The binder covers a patch on the SprT-like domain-containing protein from Thioalkalivibrio, where a largely nonpolar loop lies between a helix and a short stretch of turn and strand. The loop offers both greasy side chains and exposed backbone groups, and charged residues sit around the rim. The binder is a helical miniprotein of 76 residues. All structures and effects on binding described here are computed, and none has been measured.

The target sequence is: MHHRLTATQEAAIREAAGQFYYRMAALPIPAIRFDLRGRSAGQWRLRDGIETLRFNPEAFLRDWDSHFPATIAHEVAHSLVYRRLAPARPRPHGPEWRSIMAQLGFAPEVTHRTPLSGRRSRVYLYQCGCRMHRLGPRRHYLVTRRGYRYSCSQCGTTLHYGNRMEWQPA

The starting binder is: MKKLSEEEIKEKLRKKAKKEVEKALKKYGINSKEARKAMLELIDNNFVNGILVSKIKWSELRKYLQKQVKALAKKK

Folding the sequences together gives this model.
Amino acid sequence: MHHRLTATQEAAIREAAGQFYYRMAALPIPAIRFDLRGRSAGQWRLRDGIETLRFNPEAFLRDWDSHFPATIAHEVAHSLVYRRLAPARPRPHGPEWRSIMAQLGFAPEVTHRTPLSGRRSRVYLYQCGCRMHRLGPRRHYLVTRRGYRYSCSQCGTTLHYGNRMEWQPA
Amino acid sequence: MKKLSEEEIKEKLRKKAKKEVEKALKKYGINSKEARKAMLELIDNNFVNGILVSKIKWSELRKYLQKQVKALAKKK
């Protein structure tokens, strides 16, 4: 494997980004590159008034479900904060970014503070009436993007996302 | 006579966008190779998937590209 996405995978990422921009009435899409390296899975970059969304192929190849489409939404939200509030530059993950993430259907507490070199599994912390649950990216995606609901096997109440995630070894 | 495929429509729109950017760069006197490369890359990356062809009007794309060139001109 040469740390490159297939044409099909790149097209899927571009389409997901486009759907987010379309849903938020904010087309056209900025430039999208797959040239990000290191520990971050994605980056919104502004240079000379030109936006670029950059995605790390290694991160997506190692754990597609953890990054598709959540990482894309993360960077789109930065772009939308910029477009709506420029020249103001609020905190990157402040209330404005969090609001847009919620409108896109994603947990607002995802952070890039300690991105890992290589892959790890993300788990998302859900709460019912009696205890905490750890859901993987697939089930989290189904809840946030497809309207799925899960119930606690012990108390029977619906699991709710607590806006927190953790990293665990793959 | 012949209906254009989605790929042919995309290529026509991509070429049209590139012509509009070159025209705007000339209008604002922007000769920077870096600025030109950034604008052409913006176009190419947007036209490698089908979302722009199916979801965006040419007028919206044209306005966006002109706005971006204008922003470059202000920074000189």

In the starting model, the binder's second helix runs along the target loop from Ile29 to Arg33. Its third helix meets the target's Tyr22 and Ile29, and its fourth reaches from the target's Pro28 to Asp48, Gly49 and Ile50. Each variant makes one swap in the best design so far and is compared with that design.

What happens on changing the binder's asparagine 45 to serine, in the second helix? The swap is predicted to be helpful and is carried forward. Asn45 rests against the target's Arg14 and Ile32, whereas Ser45 nestles against Ile29 and Ala31 and hydrogen bonds to the backbone of Ile32. The binder's Leu42 loses its contact with the target's Ala31 along the way. A shorter side chain probably fits closer to the loop while still offering its backbone a polar partner.

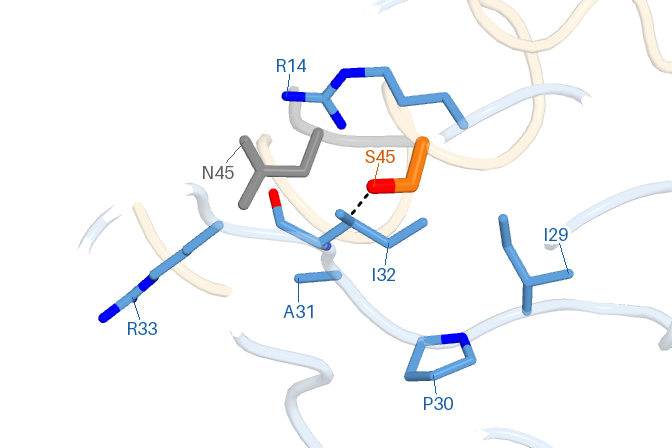
Asparagine 45 to serine, with the old side chain in gray, the new one in orange, and the target's Arg14 and Ile29 through Arg33 in blue. Only one of the repeated predictions is pictured each time, with dashes for its possible hydrogen bonds; some don't hold up in repeat predictions, and the text doesn't count them.

How does the design respond to changing isoleucine 51 to aspartate, in the third helix? This variant comes out ahead in the prediction and becomes the best design so far. Ile51 only grazes the target's Gly18, and Asp51 makes no lasting contact with the target, so the contacts do not explain the gain. One possibility is that a charged group suits a mostly exposed site better than a greasy one.

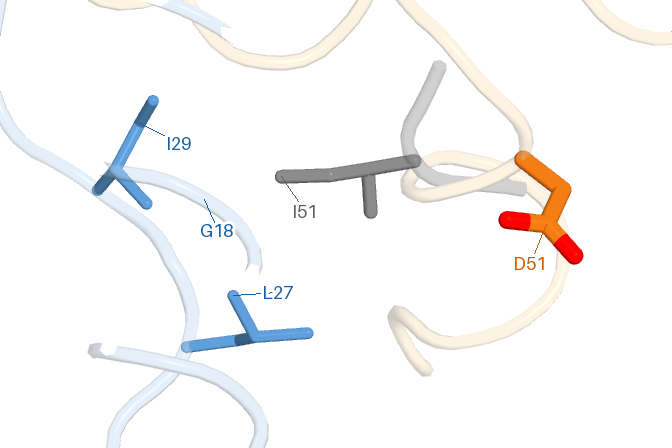
Isoleucine 51 to aspartate, shown with the target's Gly18, Leu27 and Ile29.

What follows from changing glutamate 41 to arginine, in the second helix? The swap is predicted to be very harmful, so Glu41 stays. The glutamate forms a salt bridge with the target's Arg33, and with arginine in its place the binder cannot be positioned reliably. The likely cause is the charge reversal, which removes an attraction and brings two positive groups together.

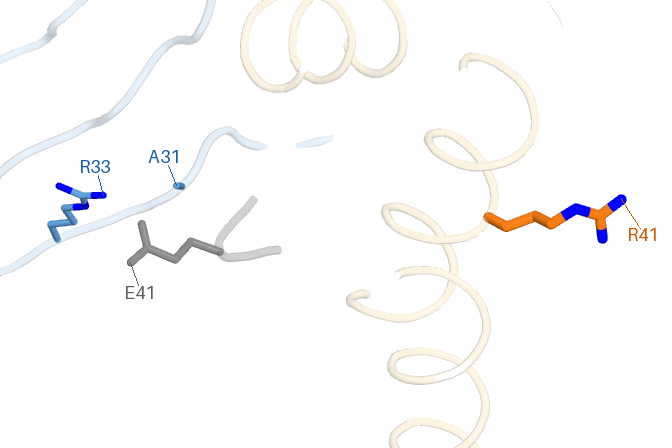
Glutamate 41 to arginine, with the variant laid onto the earlier design's pose beside the target's Ala31 and Arg33.

What about serine 45 to phenylalanine, also in the second helix? The variant falls far behind in the prediction and is dropped. In the best design so far, Ser45 touches the target's Ile29, and its hydrogen bond now goes to the backbone of Pro30. With Phe45, no dependable arrangement of the complex emerges. The ring cannot supply that hydrogen bond and is probably too bulky for a site so near the loop.

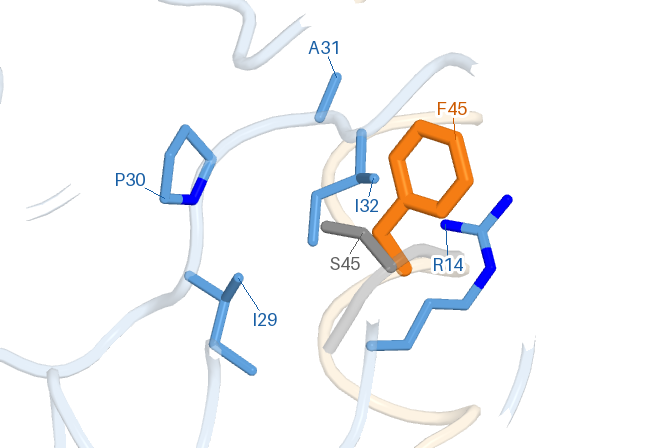
Serine 45 to phenylalanine, beside the target's Arg14 and Ile29 through Ile32.

How does glycine 50 to glutamine, early in the third helix, turn out? It is predicted to be harmless but brings no gain, and the design keeps Gly50. Neither residue holds a steady contact with the target, which suggests that the added amide simply sits in water.

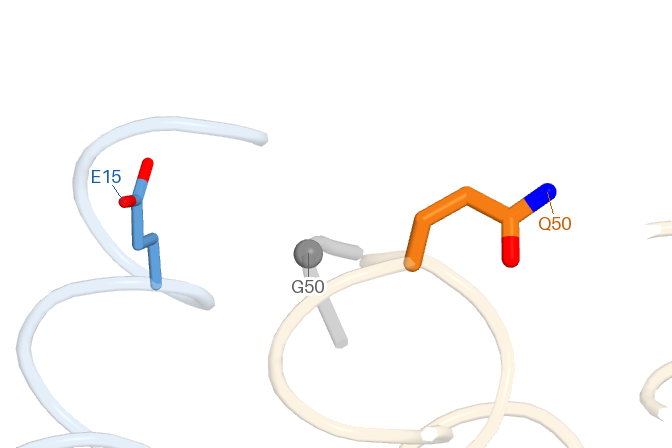
Glycine 50 to glutamine, shown with the target's Glu15.

What is the effect of lysine 75 to alanine, at the end of the fourth helix? The prediction puts this variant ahead, and Ala75 is adopted. Both side chains lie against the target's Asp48. Lysine beside aspartate might look like a natural salt bridge, but the model shows only packing. Alanine may preserve that contact with less flexibility to restrain, while also favoring a helix, though the contacts alone do not settle the reason.

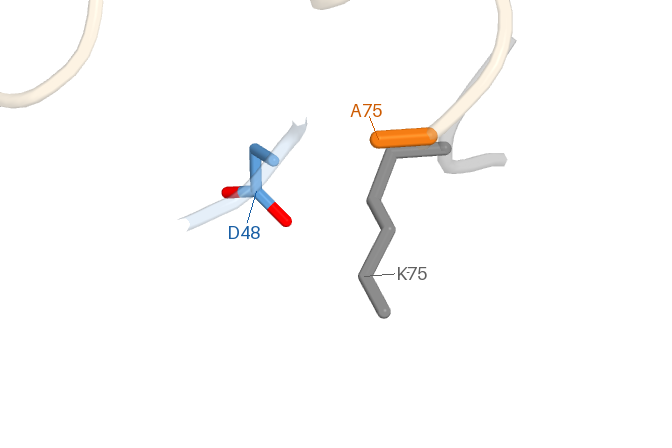
Lysine 75 to alanine, next to the target's Asp48.

What comes of changing leucine 52 to isoleucine, in the third helix? The two designs come out about level in the prediction, and Leu52 remains. Leucine sits against the target's Gly18, Leu27 and Ile29, while isoleucine keeps Gly18 and Leu27 but lets go of Ile29. This nonpolar patch seems to tolerate different branching in a side chain of the same size and greasiness.

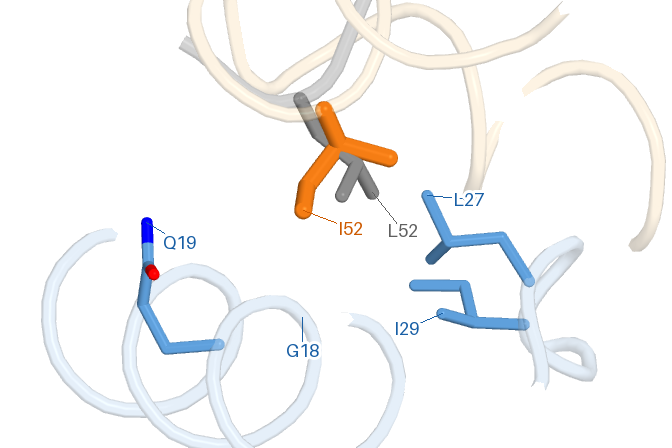
Leucine 52 to isoleucine, among the target's Gly18, Gln19, Leu27 and Ile29.

What happens with serine 45 to asparagine, which restores the starting residue in the second helix? This swap is predicted to be very harmful, and Ser45 is retained. Serine fits against the target's Ile29 and Ala31 and bonds to the backbone of Pro30, whereas the placement of the asparagine variant is uncertain. Together with the phenylalanine result, this suggests a preference for a small residue. Asn45 does have a modelled position in the starting design, so its cost may depend on the swaps made since.

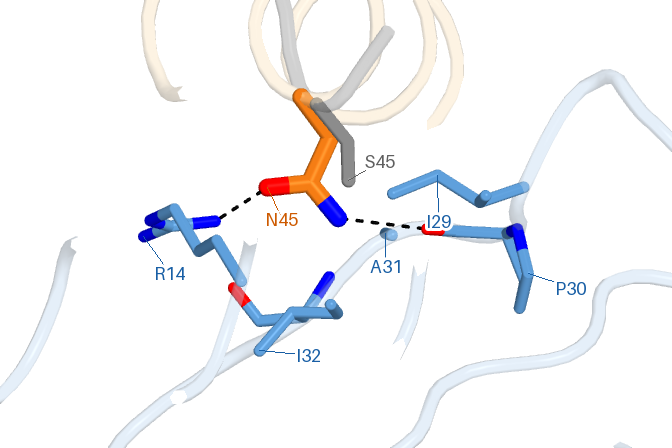
Serine 45 to asparagine, with the target's Arg14 and Ile29 through Ile32.

How does leucine 72 to lysine, in the fourth helix, fare? It comes out far behind in the prediction and is set aside. Leu72 leans on the target's Ile50, and the lysine variant has no convincing position on the target. Lysine probably spoils this nonpolar pairing because its charged tip is costly to take out of water.

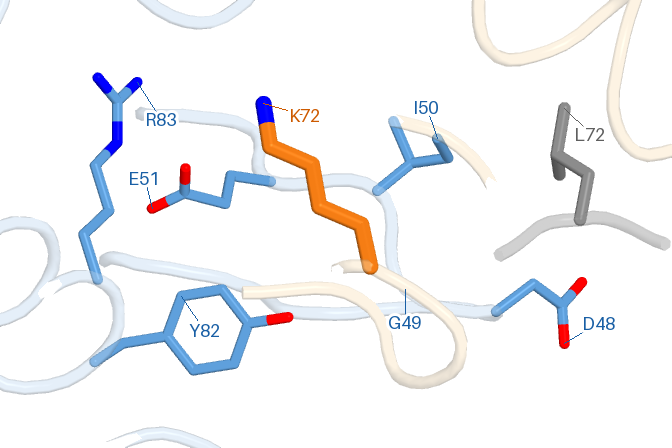
Leucine 72 to lysine, with the variant laid onto the earlier design's pose near the target's Asp48 through Glu51, Tyr82 and Arg83.

What does glutamate 60 to glutamine do, near the start of the fourth helix? The swap is predicted to be harmless, with no clear advantage, so Glu60 stays. Glutamate just brushes the target's Pro28, while glutamine hydrogen bonds to the backbone of Leu27. The amide can donate a hydrogen bond where the carboxylate cannot, but at the edge of an interface that bond may merely replace one to water.

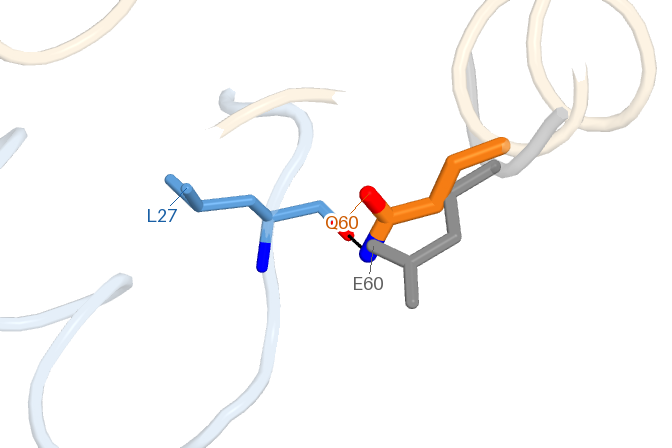
Glutamate 60 to glutamine, beside the target's Leu27.

And tyrosine 64 to phenylalanine, one turn along the same helix? The prediction is essentially unchanged, and the design continues with Tyr64. Both rings press against the target's Pro28 and Arg83, but only tyrosine hydrogen bonds to Glu51 and Arg83. Because this swap removes only the hydroxyl, the ring appears to supply most of what the residue contributes.

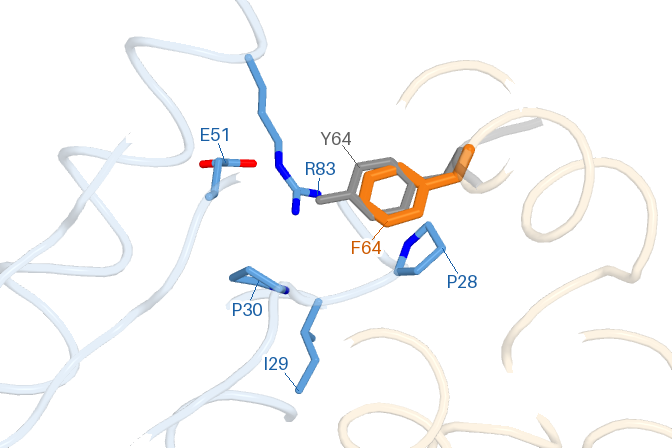
Tyrosine 64 to phenylalanine, with the target's Pro28 through Pro30, Glu51 and Arg83.

What results from lysine 55 to phenylalanine, at the end of the third helix? The variant lands far behind in the prediction and is not kept. Phe55 touches the target's Tyr22 just as Lys55 does, but the binder shifts on the target, and its Leu72 picks up a contact with the target's Asp48. The rigid ring may be accommodated only at the expense of the fit elsewhere.

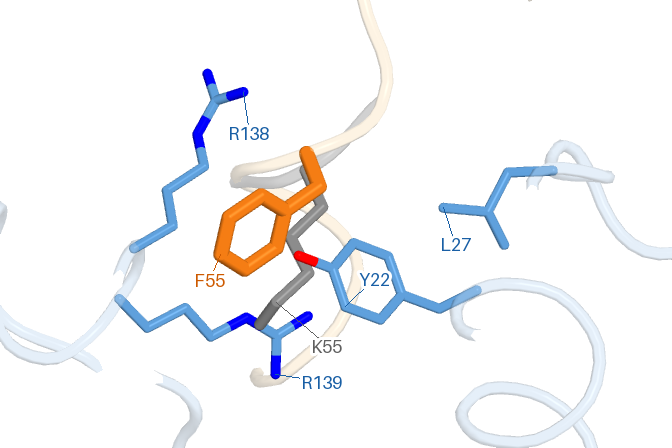
Lysine 55 to phenylalanine, with the earlier binder laid onto the variant's pose near the target's Tyr22, Leu27, Arg138 and Arg139.

How does lysine 55 to tyrosine compare with the best design so far? It is predicted to be harmful, and Lys55 stays. Where lysine lies along the target's Tyr22, tyrosine finds no stable partner on the target. Losing that contact may contribute, but it cannot explain this position by itself, since phenylalanine keeps the contact and does worse.

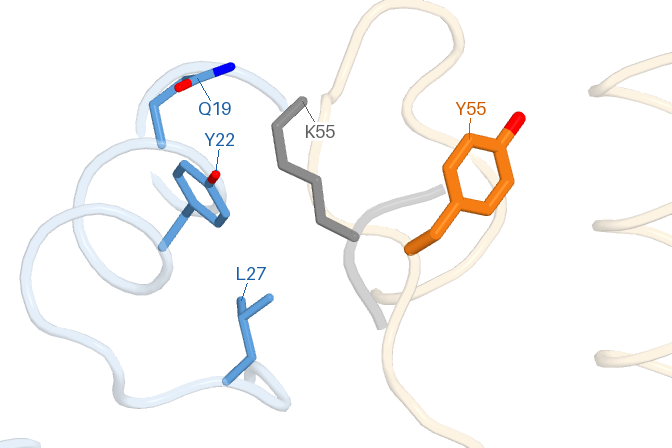
Lysine 55 to tyrosine, shown with the target's Gln19, Tyr22 and Leu27.

What about lysine 55 to methionine? This variant also comes out behind in the prediction and is discarded. Methionine is long and flexible like lysine, and it preserves the contact with the target's Tyr22. All three replacements lack lysine's charged amino group, so its charge or its ease in water may matter, although no salt bridge to the target is seen.

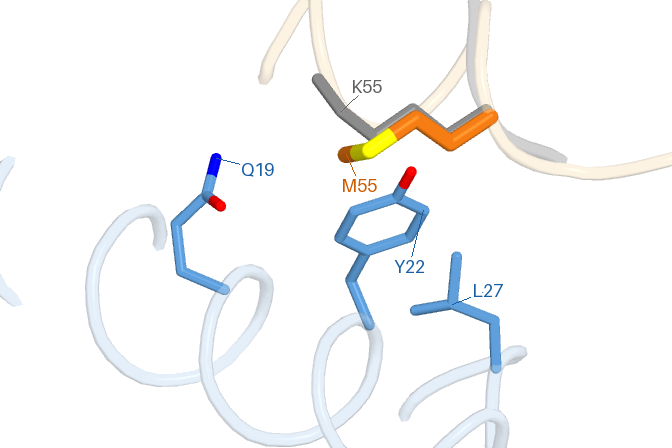
Lysine 55 to methionine, beside the target's Gln19, Tyr22 and Leu27.

What happens on changing glycine 50 to proline, early in the third helix? The swap is predicted to be helpful and is kept. Neither residue makes a lasting contact with the target, so any explanation is indirect. Proline restricts the backbone and often suits the first turn of a helix. It may steady this part of the binder in a way that glycine and glutamine do not.

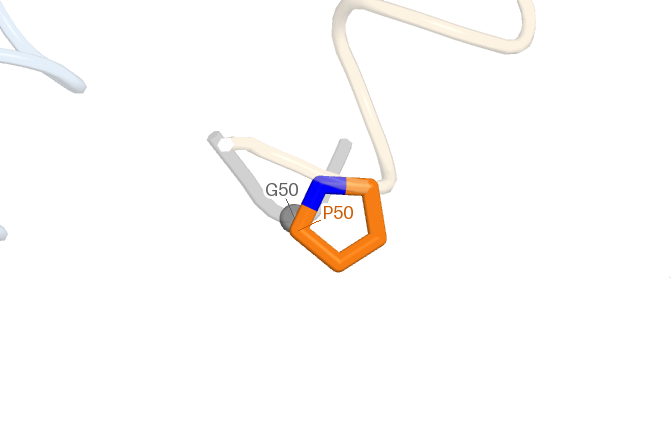
Glycine 50 to proline, with no target residue close enough to be drawn.

This last variant is the best design overall. It carries Ser45, Pro50, Asp51 and Ala75, comes out far ahead of the starting binder in the prediction, and has a confidently modelled interface.

Its sequence is: MKKLSEEEIKEKLRKKAKKEVEKALKKYGINSKEARKAMLELIDSNFVNPDLVSKIKWSELRKYLQKQVKALAKAK

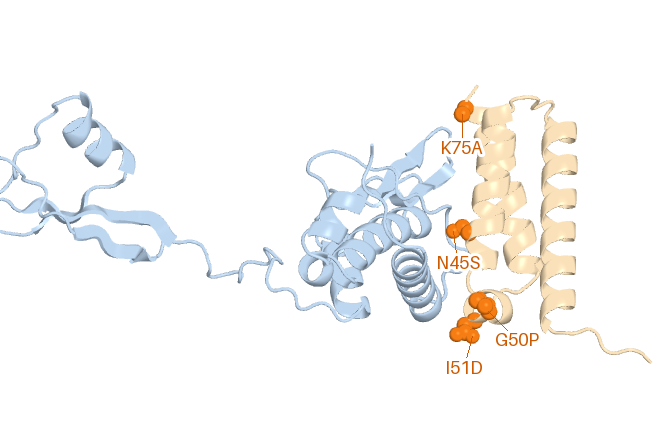
The whole final complex, with the target in pale blue, the binder in pale orange, and the side chains that differ from the start as orange spheres.

The predictions favor a binder that lies close along the target loop from Leu27 to Arg33. On the binder's second helix, that means an acidic residue at 41 facing the target's Arg33 and a small hydrogen bond donor at 45. The binder's Leu42 and Asn46 also hold this loop in the model, though no swap tests them. Nonpolar contacts flank that core, with leucine or isoleucine at 52 against the target's Gly18 and Leu27, an aromatic ring at 64 against Pro28 and Arg83, and leucine at 72 against Ile50.

Around the edges, the predictions prefer lysine at 55 beside the target's Tyr22, alanine at 75, proline at 50 and aspartate at 51, even though that aspartate ends up near the like charge of the target's Glu15. They give little weight to side-chain hydrogen bonds from 60 or 64. They argue against a positive charge at 41 or 72, a larger side chain at 45, and an aromatic or nonpolar replacement for the lysine at 55.